The target is a DUF7768 domain-containing protein from a Gammaproteobacteria bacterium.

Target sequence: MKHIFIAGPYAGDQAVNVRDVLRAADHLLEIGYVPYAPHLTHFWDFAFPHNRHVWLTYHANWLRRCDALLRLPGQSEGADEEVDLATTLDIPVFITIGALVNKMPPNE

Starting nanobody (VHH), numbered sequentially along the chain: QVQLQESGGGLVQPGGSLRLSCAASGTLINESATGWYRQAPGKERELVASISTSGSANYAESVEGRFTISRDNVKNTLYLQMNSLKPEDTAMYYCRDFRHKSWGQGTQVTVSS

Co-folded model of the target and the binder:
């Protein structure tokens, strides 16, 4: 099964941004992917805080294990950094679920 | 067994509209992510639209704003409303159930003046 890193905004309306990431993640899960939603670590950070660089390293380590990155709409420096890393690692970047499914279909 | 049956295809002029239907049996349409694919002559099958069990829709860039995926849980039917049709939309259209990995037989859409 293909592993998909989801990159998207968090700052600003955090509840809406996390919901949008989770909506995309749940859609990917239902069509046969293994999504990674880094935004879930904010709940972890709430319970057990860490510096920003700890989380960036944690997410980068997971991105290295992914087959593709899905970039959700919206301005985000963190998401742009994740896209740059994916490009460096030759991990394909998609901006829609449709493009992802067509280029890297889920396993039959 | 899950069975999917498409209908509603046909010949239409550019700028016209069609609504495709996919009647499901052997499963409830709202318990699977479902979608519409199309295949034009000489091209690979491509995802046009998909809808999650929660009702979240996603579209190919080429159809965004013109096509709408929806479902009717009472009729157990998936729909694709296609507006502002272009010759490039000419293809065989297939219904897909992602959970059961099932395909319909297809319905032809031809957009020609």
């Amino acid at each position: 099964m293909k592993h998909i890193f989801i990159a998207g905004p968090y700052a600003g309306d955090q509840a809406v941004n996390v919901r949008d990431v989770l909506r995309a993640a749940d859609h990917l899960l239902e069509i046969g992917y293994v999504p990674y939603a880094p935004h879930l670590t904010h709940f972890w950070d709430f319970a057990f805080p860490h510096n920003r660089h700890v989380w960036l390293t944690y997410h980068a380590n997971w991105l290295r294990r992914c087959d593709a990155l899905l970039r959700l709409p919206g301005q985000s420096e963190g998401a742009d950094e994740e896209v740059d890393l994916a490009t460096t690692l030759d991990i394909p970047v998609f901006i829609t679920i449709g493009a992802l499914v067509n280029k890297m279909p889920p396993n039959e | 067994q899950v069975q999917l049956q498409e209908s509603g295809g046909g010949l239409v002029q550019p700028g016209g509209s069609l609504r495709l239907s996919c009647a499901a049996s052997g499963t409830l349409i709202n318990e699977s992510a479902t979608g519409w694919y199309r295949q034009a002559p000489g091209k690979e099958r491509e995802l046009v639209a998909s809808i999650s069990t929660s009702g979240s829709a996603n579209y190919a860039e080429s159809v965004e704003g013109r096509f709408t995926i929806s479902r009717d849980n009472v009729k157990n039917t998936l729909y694709l409303q296609m507006n502002s049709l272009k010759p490039e939309d000419t293809a065989m259209y297939y219904c897909r159930d992602f959970r059961h990995k099932s395909w319909g037989q297809g319905t032809q859409v031809t957009v020609s003046s």

All structures and outcomes here are computed, so statements about binding reflect the predicted quality of the interface and have not been tested by experiment.

The first design makes the substitutions S54A and S56Y in the binder's CDR2. S54 has no steady contact with the target, while S56 rests against target R23. The pair is predicted to be advantageous and becomes the baseline. A54 stays out of contact, and Y56 lies against R23. A tyrosine ring offers the long arginine side chain much more surface than serine does, which may explain the gain, although the two substitutions are not tested separately.

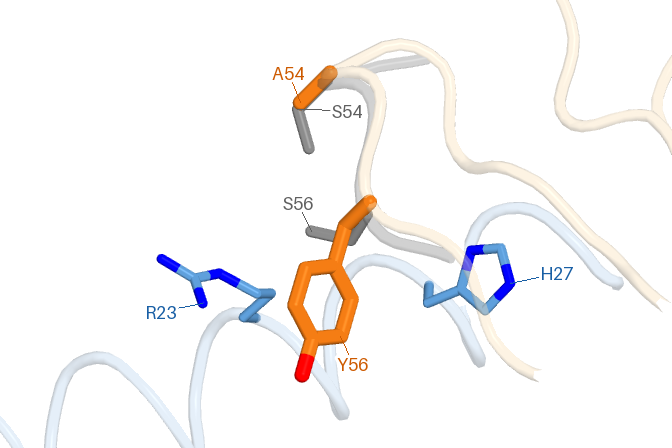
S56Y and S54A with target R23 and H27; in the close-ups, old side chains are gray, new ones orange and target residues blue. Dashes in these pictures mark polar contacts in a single prediction; the description keeps to bonds found in a majority of the models.

Next come I51V and N58Q, also in CDR2. I51 only grazes target H27, and N58 sits against target I97. Predicted affinity is about the same, so the baseline is kept. V51 remains at the edge of H27, while the longer Q58 touches both H27 and I97. The extra reach brings no net benefit, perhaps because glutamine still places a polar amide beside a hydrophobic isoleucine.

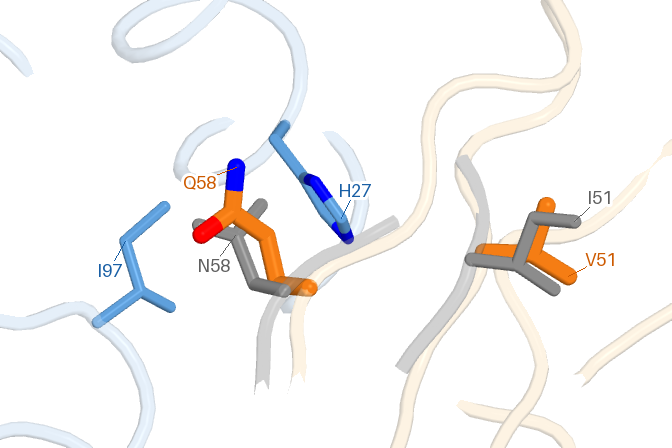
N58Q and I51V with target H27 and I97.

F98Y adds a hydroxyl to the CDR3 phenylalanine that lies against target I31. The design ranks lower and is set aside. Y98 still meets I31, but binder T53 no longer packs against target E30. The hydroxyl may be poorly suited to this nonpolar contact and may shift the neighboring part of the interface.

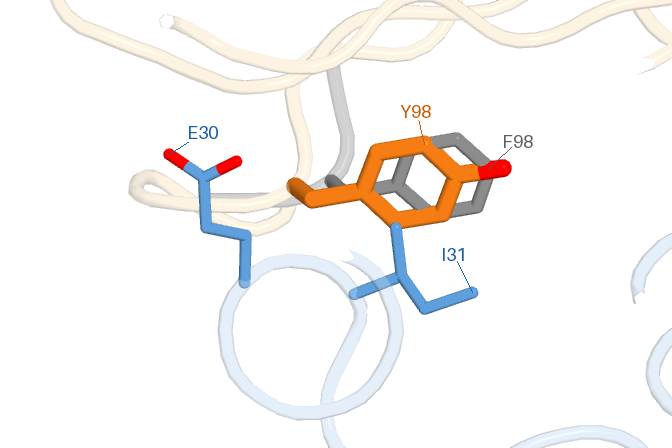
F98Y with target E30 and I31.

N58A shortens the CDR2 asparagine beside target I97 to a methyl side chain. Predicted affinity rises sharply, and the design becomes the baseline. A58 keeps the contact with I97, so the partner is the same and only the chemistry differs. Burying an amide against isoleucine costs hydrogen bonds to water with nothing in return, a penalty that alanine probably avoids. That reading also fits the lack of gain in the glutamine design.

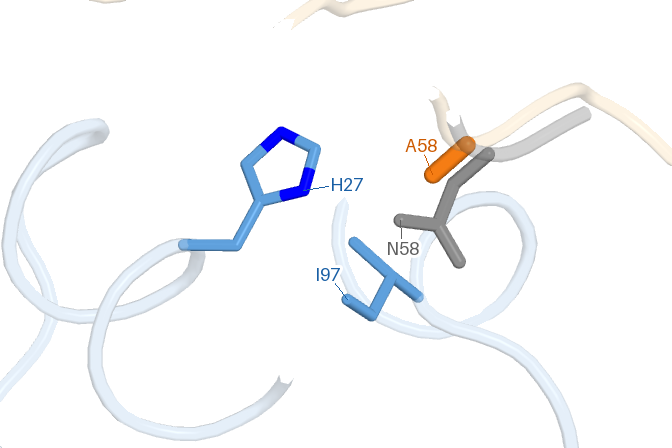
N58A with target H27 and I97.

R96V and F98M change CDR3 together. R96 forms a salt bridge with target E108, and F98 covers target I31. By the model, this design is far less likely to bind, and the baseline stands. V96 has no lasting contact with the target, while M98 still reaches I31. Binder Y56 gains a hydrogen bond to target R23, which does not make up the difference. Losing the charge pair is a plausible cause, but trading a rigid ring for a flexible methionine may contribute too.

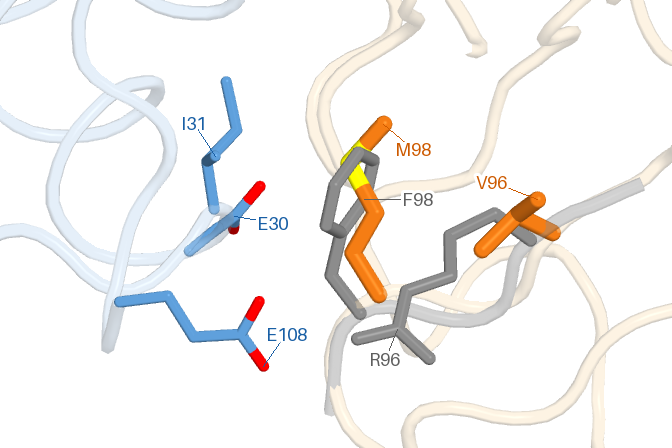
F98M and R96V with target E30, I31 and E108.

S50T adds a methyl group to the CDR2 serine that hydrogen-bonds to target H27. The substitution is predicted to be advantageous and joins S54A, S56Y and N58A in the baseline. T50 retains the hydrogen bond and also presses against H27, and binder Y56 now hydrogen-bonds to target R23. Threonine seems to fill a little spare room beside the histidine without giving up the hydroxyl.

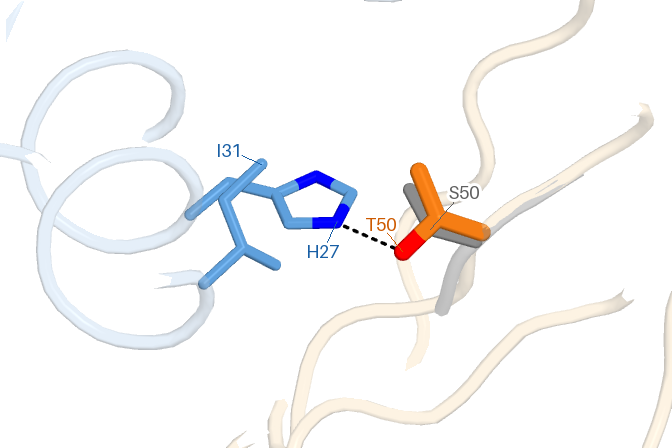
S50T with target H27 and I31.

The following design combines T50L and Y56S. In the baseline, T50 and Y56 each hydrogen-bond to and lie against their target partners, H27 and R23 respectively. It ranks lower and is not carried forward. The nanobody adopts a different pose, with L50 against target V93 and I95 and S56 making no steady contact. Leucine cannot hydrogen-bond through its side chain and serine lacks the ring, so the original site probably loses its hold, and the new hydrophobic contacts do not compensate.

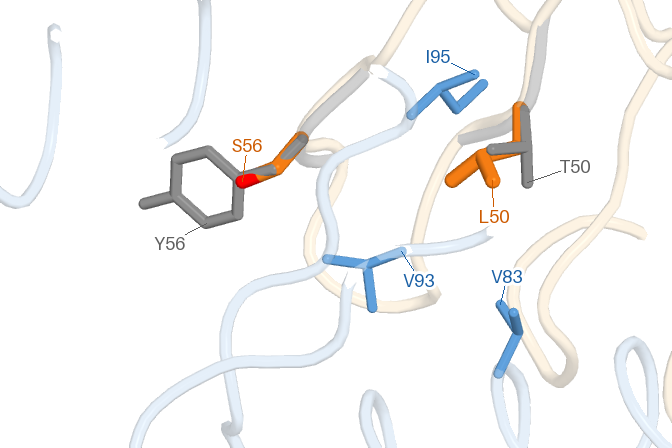
T50L and Y56S with target V83, V93 and I95, the old binder laid onto the new pose.

S52T in CDR2 is paired with R99L in CDR3. S52 sits against target H27, whereas R99 has no regular partner on the target. Predicted affinity falls steeply, leaving the baseline in place. T52 still touches H27 and L99 remains out of contact, but binder T50 loses its packing against H27. The added methyl at 52 may disturb the fit around the histidine, though this design alone cannot separate that from the loss of the arginine.

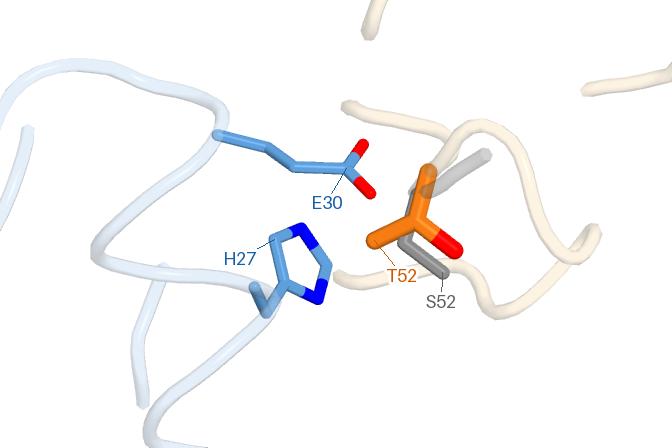
S52T with target H27 and E30.

T50Y puts a large aromatic side chain in place of the threonine that is bonded to and nestled against target H27. The substitution is predicted to be severely damaging and is dropped. The model cannot place the nanobody on the target with confidence, so no new contacts can be read. Tyrosine has a hydroxyl, but carries it much farther from the backbone, and its ring is probably too large for the space.

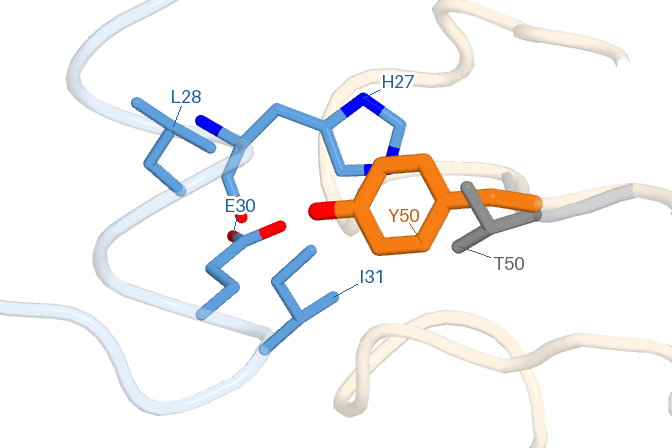
T50Y with target H27, L28, E30 and I31, the variant laid onto the earlier design's pose.

S52Q and Y56Q introduce glutamines where S52 contacts target H27 and Y56 lies along target R23 and hydrogen-bonds to it. The design ranks far lower, and the baseline is unchanged. No reliable binding mode emerges. Glutamine may be too long for position 52 and a poor replacement for the flat ring at 56, and either could account for the result.

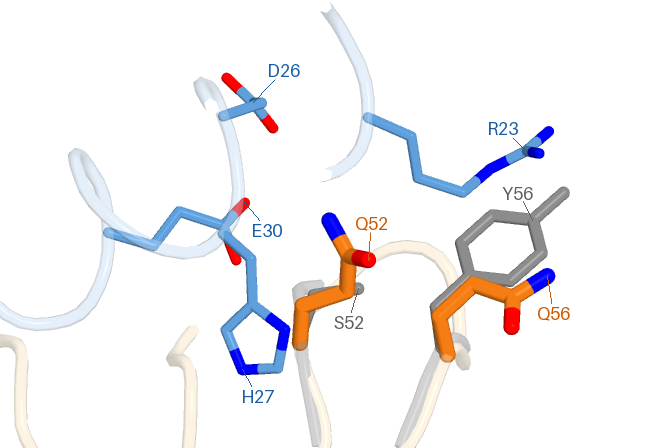
S52Q and Y56Q with target R23, D26, H27 and E30.

Another design joins I51V with Y56R. I51 makes only glancing contact with target H27, while Y56 is the partner of target R23. The pair is much less likely to bind, by the model, and is discarded. Its placement on the target is uncertain. Since I51V was part of an earlier design with unchanged predicted affinity, suspicion falls mainly on Y56R, which would put a positive charge next to the positive R23.

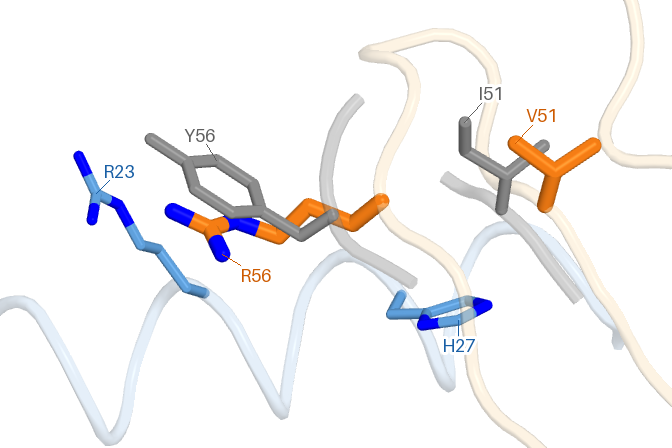
Y56R and I51V with target R23 and H27.

T50P replaces the threonine at target H27, with its hydrogen bond and close packing, by proline. Predicted affinity drops heavily, so T50 stays. The model settles on no trustworthy arrangement of the complex. Proline removes both the hydroxyl and the backbone NH, so it probably gives up the bond to H27 and may also distort the strand leading into the CDR2 loop.

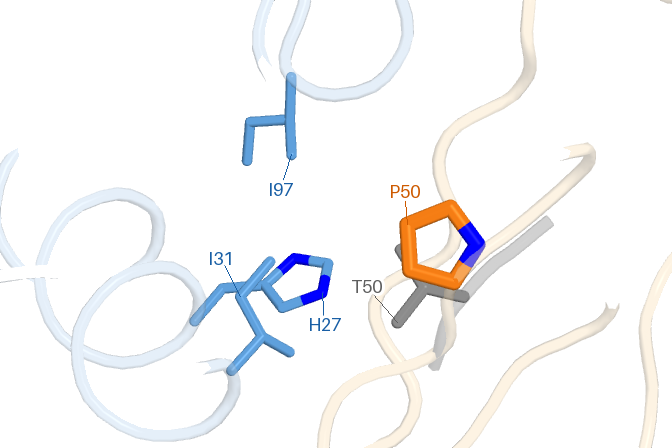
T50P with target H27, I31 and I97.

Y59R changes a CDR2 tyrosine that just brushes target G98. The design ranks much lower and is not kept. R59 has the same faint contact with G98, so the contacts do not explain the loss. The tyrosine may help support the binder's own structure next to A58.

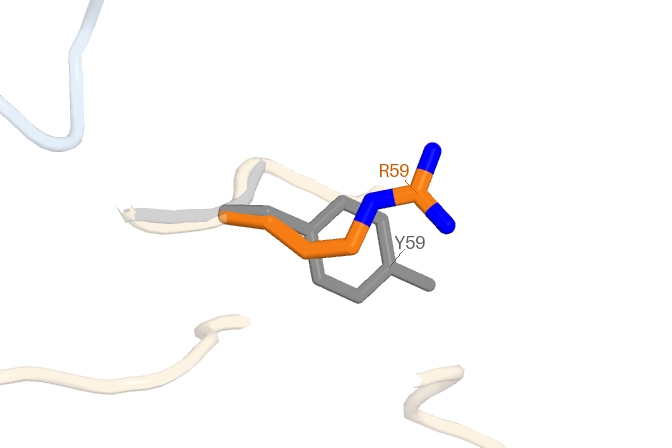
Y59R, with no target residue close enough to be drawn.

R99T alters the CDR3 arginine that has no steady contact with the target. It is predicted to be strongly damaging, and the baseline keeps R99. T99 comes only marginally into contact with target E30, which offers little explanation. Arginine might shape CDR3 or provide longer-range attraction to the target's acidic residues. Either role would also fit the earlier design containing R99L.

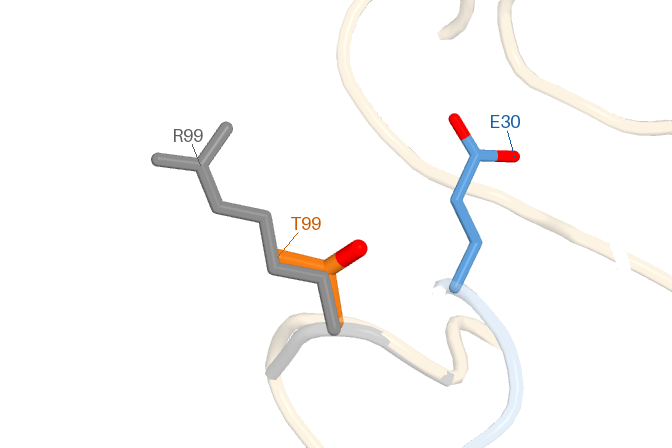
R99T with target E30.

Y56D places an acid where the tyrosine leans on target R23 and hydrogen-bonds to it. Predicted affinity falls a long way, and the substitution is left behind. D56 does form a salt bridge with R23, but the ring's packing is gone, and binder T50 no longer packs against target H27. The broad surface of tyrosine appears to be worth more here than a complementary charge.

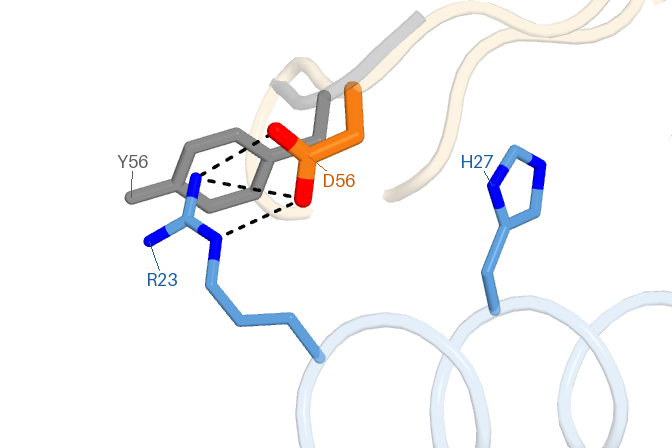
Y56D with target R23 and H27.

T50S and Y56T put smaller hydroxyl-bearing residues at the positions that bond to and lie against target H27 and R23. The design ranks far below the baseline, which is retained. S50 keeps the hydrogen bond to H27 but loses the packing, and T56 still both bonds to and touches R23. T50S undoes an earlier gain, and threonine presumably covers less of the arginine than tyrosine does. The hydrogen bonds alone are evidently not enough in the model.

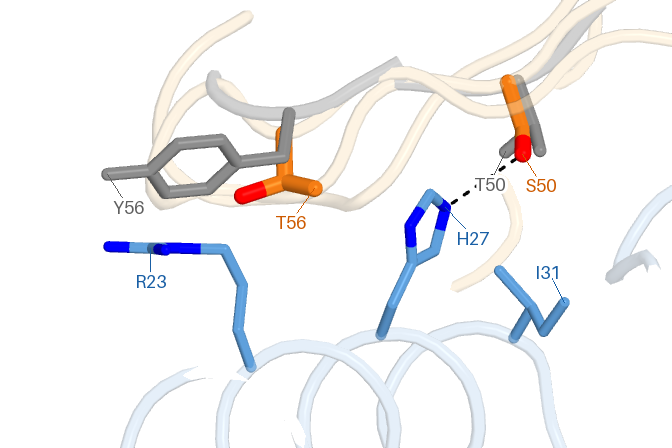
Y56T and T50S with target R23, H27 and I31.

S52T is tried on its own, enlarging the serine that rests against target H27. By the model, binding becomes far less likely, so S52 stays. T52 touches H27, but binder T50 again loses its packing there. This substitution is therefore sufficient for a large predicted loss without R99L. The same added methyl that helps at 50 seems to crowd the histidine at 52.

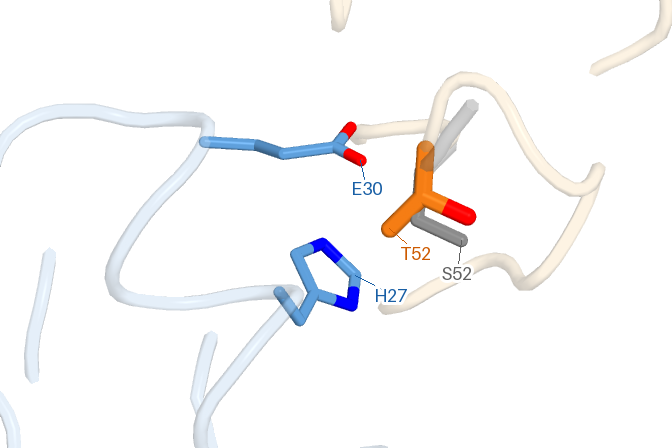
S52T with target H27 and E30.

I51N in CDR2 is combined with F98L in CDR3. I51 lies at the fringe of target H27, and F98 sits against target I31. The pair is predicted to be highly damaging and is not adopted. The model finds no dependable docking position. Position 51 usually points into a nanobody's core, where asparagine would be unfavorable, and leucine offers I31 less surface than phenylalanine. The share of each is unknown.

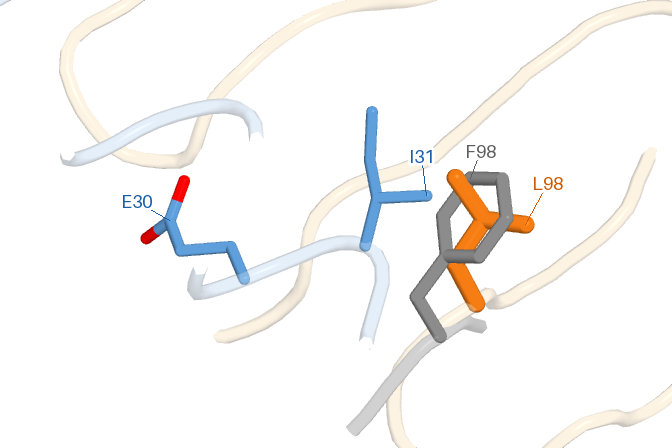
F98L with target E30 and I31.

I51Y puts an aromatic ring in place of the isoleucine that skims target H27. Predicted affinity is much reduced, and the baseline holds. Y51 is just as peripheral to H27, while binder T50 loses its packing against that residue. The effect is probably indirect, with the bulky ring displacing the CDR2 residues on either side of it.

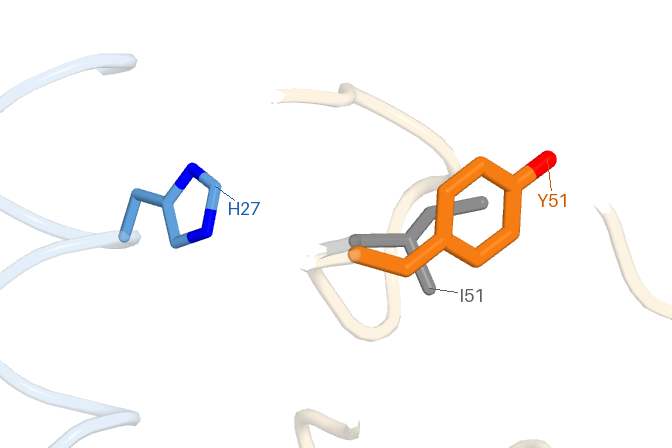
I51Y with target H27.

The best design carries S50T, S54A, S56Y and N58A. It ranks far higher than the starting nanobody, and its interface is predicted with confidence.

Final sequence: QVQLQESGGGLVQPGGSLRLSCAASGTLINESATGWYRQAPGKERELVATISTAGYAAYAESVEGRFTISRDNVKNTLYLQMNSLKPEDTAMYYCRDFRHKSWGQGTQVTVSS

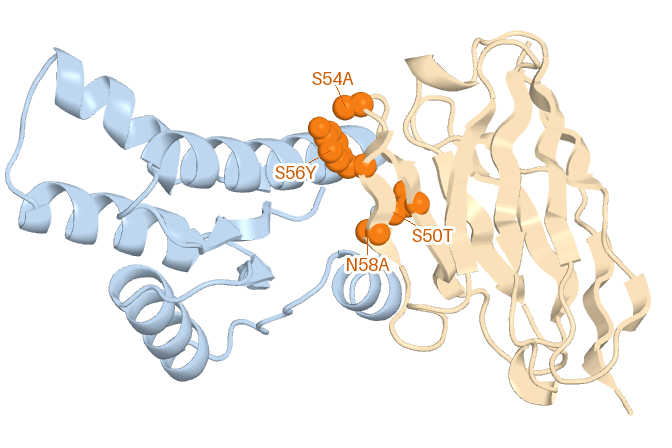
The whole final complex, with the target pale blue, the binder pale orange and the side chains that differ from the start shown as orange spheres.

Against this target, the predictions favor a closely fitted CDR2 on the helical residues R23, H27, E30 and I97. Target H27 is best served by threonine at binder position 50, which supplies both a hydrogen bond and packing, together with a small serine at 52. Target R23 favors tyrosine at 56, and target I97 favors a small nonpolar alanine at 58, the largest predicted gain from a single substitution.

The rest of the modelled interface comes from the starting nanobody. Binder F98 covers target I31, and binder R96 and K101 meet the loop residue E108, the arginine through a salt bridge. Binder T53 hydrogen-bonds to target E30, with binder A33 alongside, and framework L47 lies against target V101 and makes a backbone hydrogen bond to target N102. A33, L47, T53 and K101 are never varied, so their alternatives remain unknown.

In the binder, the predictions argue against bulky residues or proline at 50, anything larger than serine at 52, an amide at 58, a charged or small residue at 56, and an added hydroxyl at 98. They also favor keeping a medium-sized aliphatic residue at 51 and leaving Y59 and R99 in place, even though these positions make little or no contact with the target.